# Fitting a nanobody to a PAS domain-containing protein

The site on this target, a PAS domain-containing protein from Oxalobacteraceae, mixes hydrophobic side chains with polar and charged ones. A binder must displace water from this uneven surface while making up for the hydrogen bonds it breaks.

Target sequence: MQNVELNAIEILFDELSDVAFFVKDRDGRYLAANRTLVRRCGLRTKQEIVGKTVLEVHPRHLAQTYMAQDREVIEAGHTINKHLELHLYPNRRHGWCLTHKTPLRNDAGAIVGLVGTSHDLGLADDLHPVYRQIASIAQHIRDHYREPLCLNQLAQDAGLPLARVERLFQRVFHYSPRQLLLQSRLDGALALIEADPARSIADIANDCGYSDHSAFSRQFKALTGMTPMQYRAQQHGERPQAAPSMASWAELRA

Starting nanobody, numbered sequentially along its chain: QVQLVESGGGSVQAGGSLRLSCAASGSISNIIVMGWYRQAPGKQRELVAAITIGGGTNYADFVKGRFTISRDNAKNTVYLQMNSLKPEDTAVYYCKAIQLRFTPSASVVEYWGQGTQVTVSS

In silico complex, binder last:
Amino acid sequence: MQNVELNAIEILFDELSDVAFFVKDRDGRYLAANRTLVRRCGLRTKQEIVGKTVLEVHPRHLAQTYMAQDREVIEAGHTINKHLELHLYPNRRHGWCLTHKTPLRNDAGAIVGLVGTSHDLGLADDLHPVYRQIASIAQHIRDHYREPLCLNQLAQDAGLPLARVERLFQRVFHYSPRQLLLQSRLDGALALIEADPARSIADIANDCGYSDHSAFSRQFKALTGMTPMQYRAQQHGERPQAAPSMASWAELRA
Amino acid sequence: QVQLVESGGGSVQAGGSLRLSCAASGSISNIIVMGWYRQAPGKQRELVAAITIGGGTNYADFVKGRFTISRDNAKNTVYLQMNSLKPEDTAVYYCKAIQLRFTPSASVVEYWGQGTQVTVSS
Repeated sequence: MQNVELNAIEILFDELSDVAFFVKDRDGRYLAANRTLVRRCGLRTKQEIVGKTVLEVHPRHLAQTYMAQDREVIEAGHTINKHLELHLYPNRRHGWCLTHKTPLRNDAGAIVGLVGTSHDLGLADDLHPVYRQIASIAQHIRDHYREPLCLNQLAQDAGLPLARVERLFQRVFHYSPRQLLLQSRLDGALALIEADPARSIADIANDCGYSDHSAFSRQFKALTGMTPMQYRAQQHGERPQAAPSMASWAELRA
Repeated sequence: QVQLVESGGGSVQAGGSLRLSCAASGSISNIIVMGWYRQAPGKQRELVAAITIGGGTNYADFVKGRFTISRDNAKNTVYLQMNSLKPEDTAVYYCKAIQLRFTPSASVVEYWGQGTQVTVSS
């Protein structure tokens, strides 16, 4: 598919502010994306996303989730219709979104890809109040990841049993409150390593809420594939074009 | 081929309301957005409102809060509810649909209705 042939769609969707729009082929490669989606990915231009897969643009954990959803649409012909979810964005603290994905068919009726939208709802007052409580918990984790957090106490302060918070997080975010905390700490650590490459790994771990530096190194390696020291060494060379960030993971859910 | 037929235009006094309809028929697969445009005499055609296949909506700044776009999937029809009409809303209103096609490469096909006149008198 040629970018020129899709230009009218992208221009129209650029006029539709607050709506992320995307088209993917059968291999999960972006064929089109509007400016809203590009900004949500933390990118500057449509060219940076077109032709790429979710694995090339998103953190691995989120990319695998998006690929599974896309497979249901492309292979099974299912529509994801008005799927309500809470997104955490780098340029937005959080917001309710409705996501729609449907098969894209050629003239013979064969599925050749998918088309999708994600619309920010802002305050969706017709939603059950418990989703507002879940959003508050998620925001608190993102704002306070550097501090010791007791997830059971946080759930209790929100008026919910921890087990219910965990189930709702899995339903809405597709990961647990603990996973959000650990990912927030990881993203903080990556940012500190990038901003001040001479700073000790121990100090960075402390600033990101770890009291046990061995636990930090293990978790960092489990999530990134390398130790903090190896990552810092890599940063002194040429920076990878698609460096990971916390913001990209939430935005690329679309 | 997709055919778009508008209806619901007419004359009203300022402050009044009208509801425009646009029925789509024919080969309507892969219509990814439908919208309303308007053109006043001597002016360029401008976007009024659009609705995506997912139900997401967007409005031009000059009509936000007064107009509402909606769709009825069973009838393949898109509506524009226009409230608190002003004389400057006088224009021909056109329905537009965007279809994404694959033959053998992807392309965009645009369809326009014939337009329906809206006249708002003071």

All structures and binding effects here are computed, and would need confirming by experiment. Each mutant is made from the running best and compared with it.

## The binding loops

T57Q+I98T changes CDR2 and CDR3 of the starting nanobody, which has no reliable placement on the target and so no assignable contacts. The mutant is a poorer predicted binder. Its placement is also uncertain, leaving the decline unexplained.

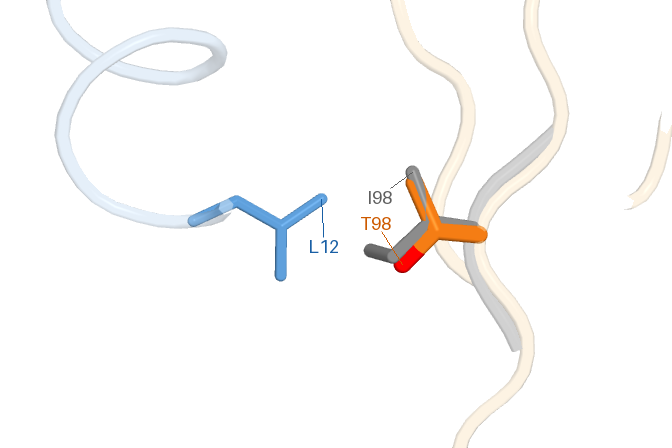
I98T near target Leu12, with the old binder overlaid on the new pose (old side chain gray, new orange, target residues blue). In every panel, a dashed line is a polar contact in that particular model; the description keeps to bonds found in a majority of the models.

G54P+R101H stiffens CDR2 and replaces a positive charge in CDR3. This too gives a poorer predicted binder. Without a dependable pose, neither mutation can be blamed.

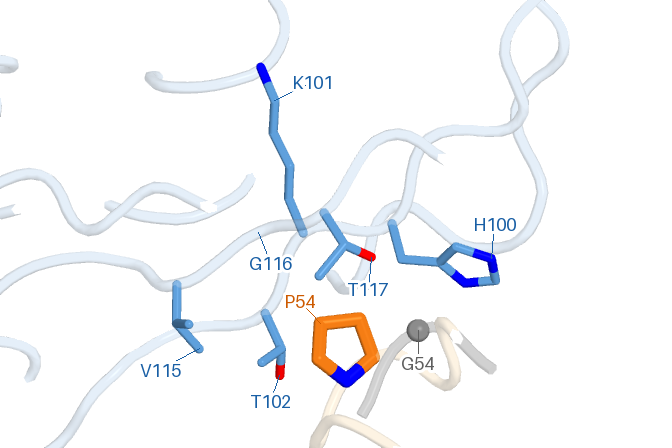
G54P with target His100, Lys101, Thr102, Val115, Gly116 and Thr117.

N30E+T103H puts an acid in CDR1 and an imidazole ring in CDR3. The result is a poorer predicted binder, again with no trustworthy contacts to interpret.

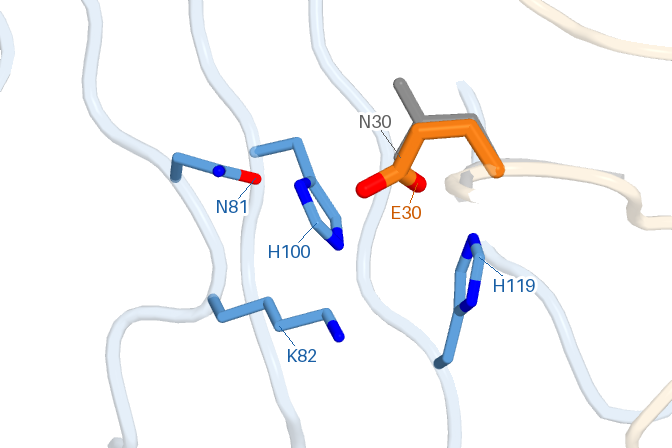
N30E with target Asn81, Lys82, His100 and His119, the old binder overlaid on the new pose.

T52N+L100V brings an amide into CDR2 and shortens a hydrophobic side chain in CDR3. It makes a poorer predicted binder whose position stays unresolved, so the start remains the running best.

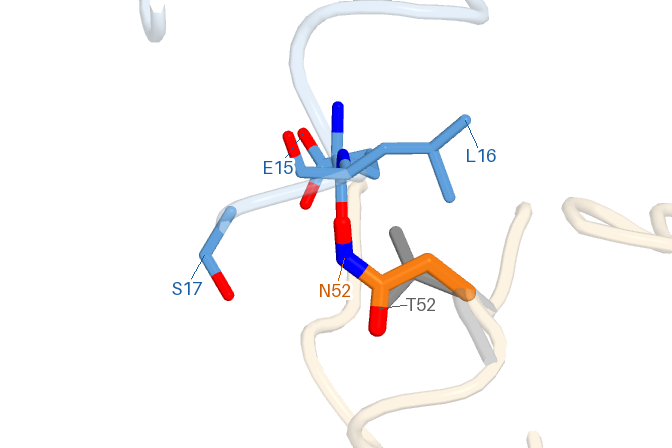
T52N with target Glu15, Leu16 and Ser17, the old binder overlaid on the new pose.

## In and around CDR2

T52I trades the same threonine's hydroxyl for hydrocarbon. This mutant is a better predicted binder and becomes the running best. A credible pose emerges, with Ile52 against target Phe13 and Thr117. Isoleucine keeps threonine's branching but is easier to bury, which probably suits the phenyl ring.

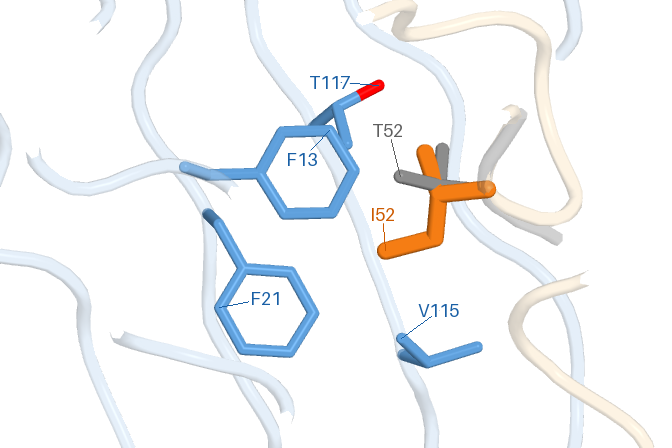
T52I with target Phe13, Phe21, Val115 and Thr117, the old binder overlaid on the new pose.

G55Y places a large ring where glycine only grazes target His119. The mutant is a far poorer predicted binder, and no longer has a defined pose. The loop may lack room for tyrosine, or need a backbone shape that favors glycine.

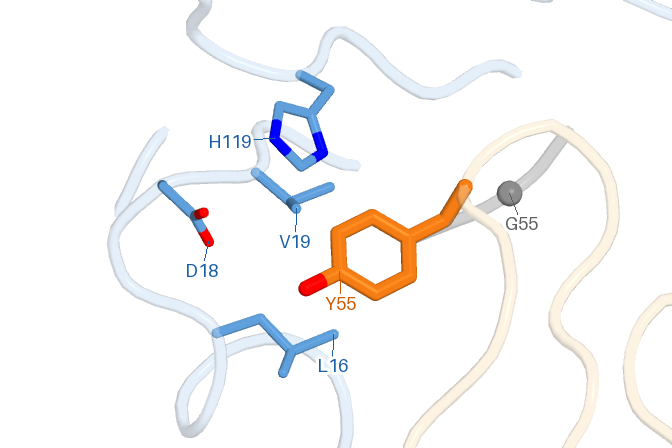
G55Y with target Leu16, Asp18, Val19 and His119.

G56I replaces the next glycine, whose backbone hydrogen-bonds to target His119. It yields a far better predicted binder and is carried forward. The pose shifts, and Ile56 lies against target Val19, Thr117 and His119. Binder Ile53 gains target Gly116 and Thr117, binder Phe102 reaches target Asn106, and Ile52 leaves target Thr117. Fuller coverage of the target's strands plausibly explains the gain.

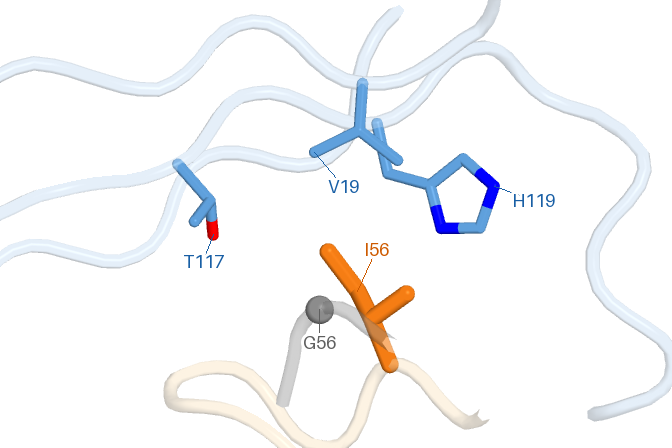
G56I with target Val19, Thr117 and His119.

G54H+F102L alters a glycine that brushes target Lys82 and His100, and a CDR3 phenylalanine resting on target Leu104, Asn106 and Val112. The mutant is a comparable predicted binder and is not kept. His54 meets target His100, Gly116 and Thr117, with hydrogen bonds to target Thr102 and Thr117, while Leu102 touches target Leu31, Leu104 and Val112.

Elsewhere, binder Ile52 and Ala106 gain contacts, but Ile32 loses target Phe21 and Val115, and Ile53 loses target Gly116. Gains and losses may cancel.

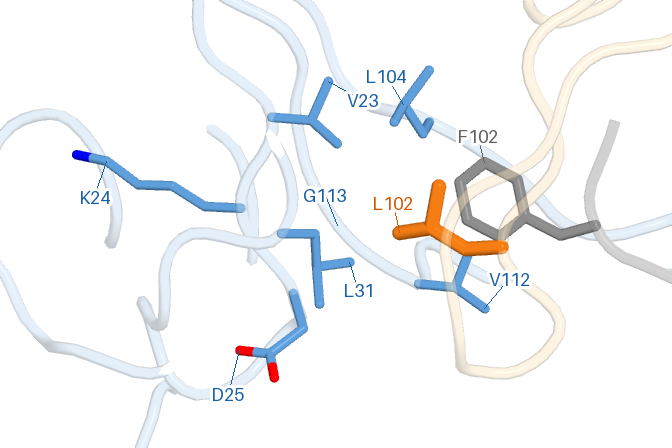
F102L with target Val23, Lys24, Asp25, Leu31, Leu104, Val112 and Gly113.

## CDR3 near target Val23

S29R+L100P changes a CDR1 serine with no lasting target contact and a leucine lying against target Val23 and Leu104. A far poorer predicted binder results, with no reliable pose. Proline may both remove packing and distort CDR3, although the arginine could also contribute.

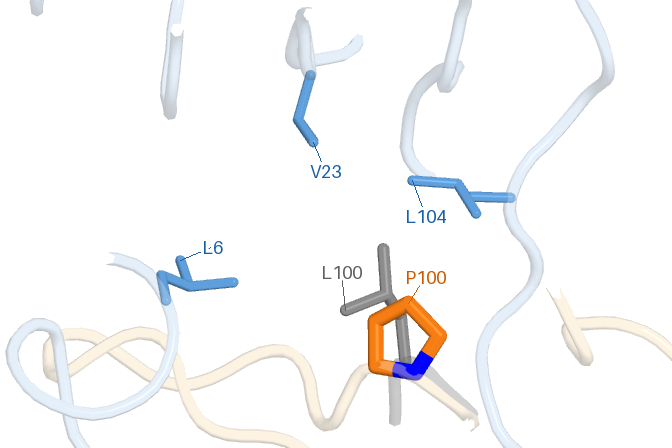
L100P with target Leu6, Val23 and Leu104, the mutant overlaid on the earlier design's pose.

N58V+A106L replaces a CDR2 asparagine resting on target Leu16 and a CDR3 alanine that just reaches target Leu6. The pair makes a better predicted binder, and both mutations are kept. Val58 stays on target Leu16, and Leu106 fits against target Leu6 and Val23. Binder Leu100 gains target Val115, while Ile56 loses target Thr117 and Phe102 loses target Leu104 and Asn106. Matching hydrocarbon to hydrocarbon probably helps, but neither mutation can be credited alone.

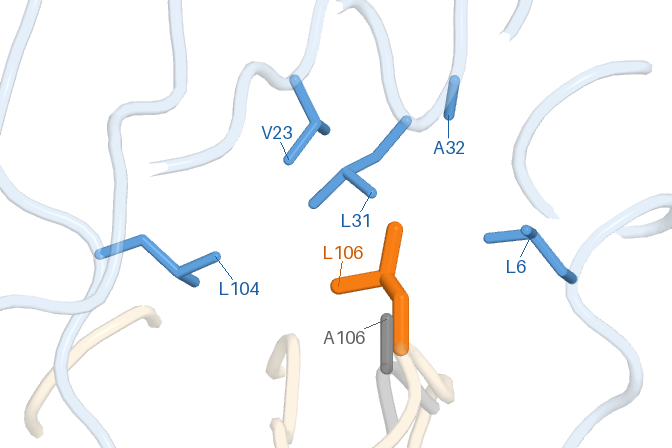
A106L with target Leu6, Val23, Leu31, Ala32 and Leu104, the old binder overlaid on the new pose.

## CDR3 near the target's Asp107 loop

Q99R adds a positive charge where glutamine has no consistent target partner. As a predicted binder the mutant is about equal, so the running best stands. Arg99 only skims target Asp107, perhaps too loosely to matter.

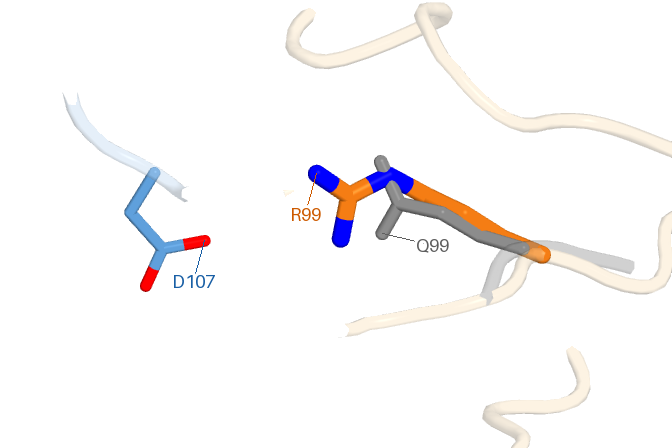
Q99R with target Asp107.

I98D+F102W swaps an isoleucine on target Ile9 for an acid and enlarges a ring that contacts target Val112. This is a similar predicted binder, and it is set aside. Asp98 still touches target Ile9, while Trp102 spans target Leu31, Asn106 and Val112.

The pose shifts, bringing binder Val33 and Val58 onto target Leu12. Binder Val108 and Glu110 lose their contacts with target Val4, including Val108's backbone hydrogen bond, so the new packing may merely replace the old.

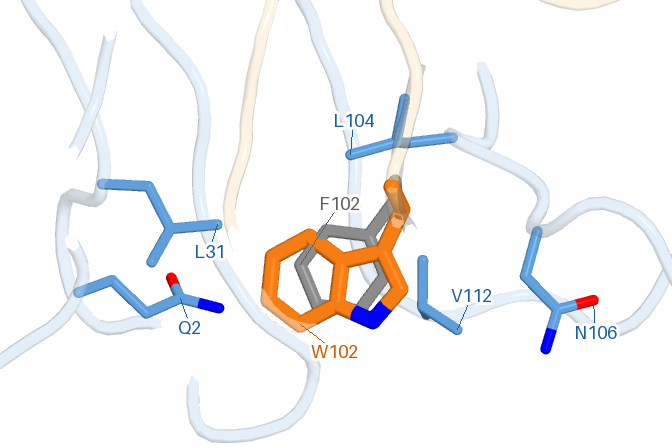
F102W in the I98D+F102W mutant, with target Gln2, Leu31, Leu104, Asn106 and Val112.

Q99R+F102W changes the unengaged glutamine together with the phenylalanine on target Val112. The combination is neither a clearly better nor a clearly poorer predicted binder, and is not retained. Arg99 now forms a salt bridge with target Asp107, and Trp102 again covers target Leu31, Asn106 and Val112. The bridge may only repay the cost of stripping water from its charges.

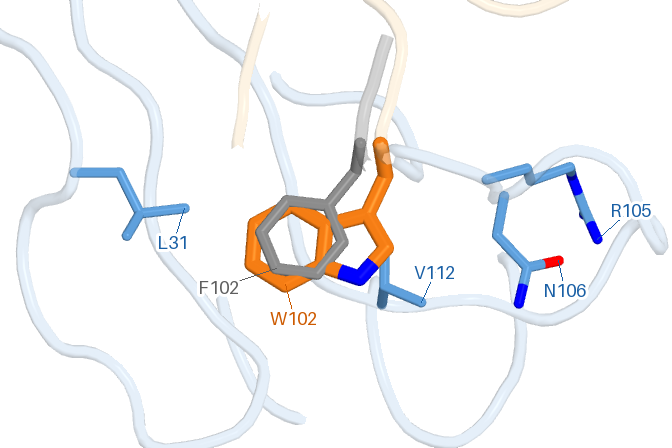
F102W in the Q99R+F102W mutant, with target Leu31, Arg105, Asn106 and Val112.

F102W alone isolates the change of ring beside target Val112. It is a roughly equivalent predicted binder, so Phe102 stays. Tryptophan adds target Leu31 and Asn106 without evident benefit, suggesting that phenylalanine already supplies the useful packing. By comparison, Asp98 and Arg99 also appear nearly neutral.

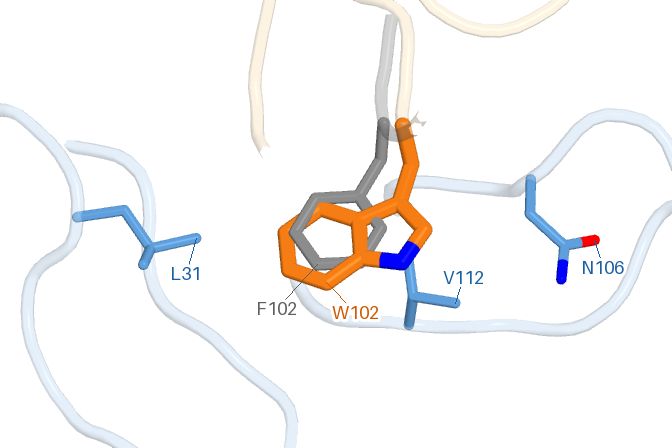
F102W alone, with target Leu31, Asn106 and Val112.

## The whole interface

The best design overall carries T52I+G56I+N58V+A106L. It is a far better predicted binder than the start, with a confidently modelled interface.

Final sequence: QVQLVESGGGSVQAGGSLRLSCAASGSISNIIVMGWYRQAPGKQRELVAAIIIGGITVYADFVKGRFTISRDNAKNTVYLQMNSLKPEDTAVYYCKAIQLRFTPSLSVVEYWGQGTQVTVSS

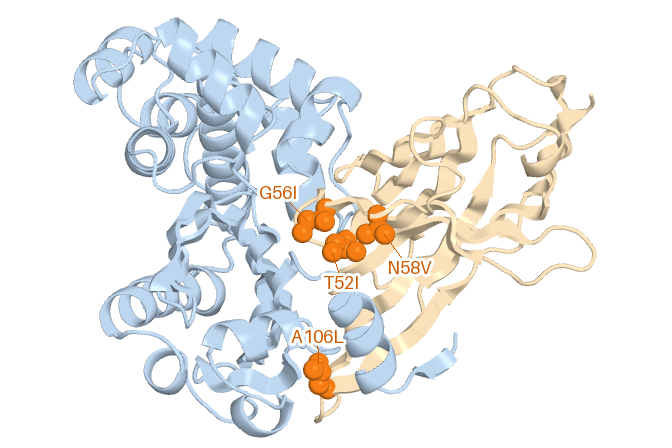
The final complex, with the target pale blue, the binder pale orange and the side chains that differ from the start as orange spheres.

The predictions favor branched hydrophobic side chains against this target's helices and strands. The clearest cases are binder Ile52 on target Phe13 and binder Ile56 on target Val19 and His119. Val58 on target Leu16 and Leu106 on target Leu6 and Val23 are supported as a pair.

Binder Ile32, Ile53 and Leu100 extend this packing around target Val115. Polar contacts complete the modelled interface: binder Val108 and Glu110 pair their backbones with target Val4 and Gln2, and binder Arg101 forms a salt bridge with target Asp107.

The predictions disfavor tyrosine at binder position 55 and, less certainly because they come with other mutations, prolines at 54 and 100. A larger ring at 102 or a positive charge at 99 adds contacts without improving predicted binding.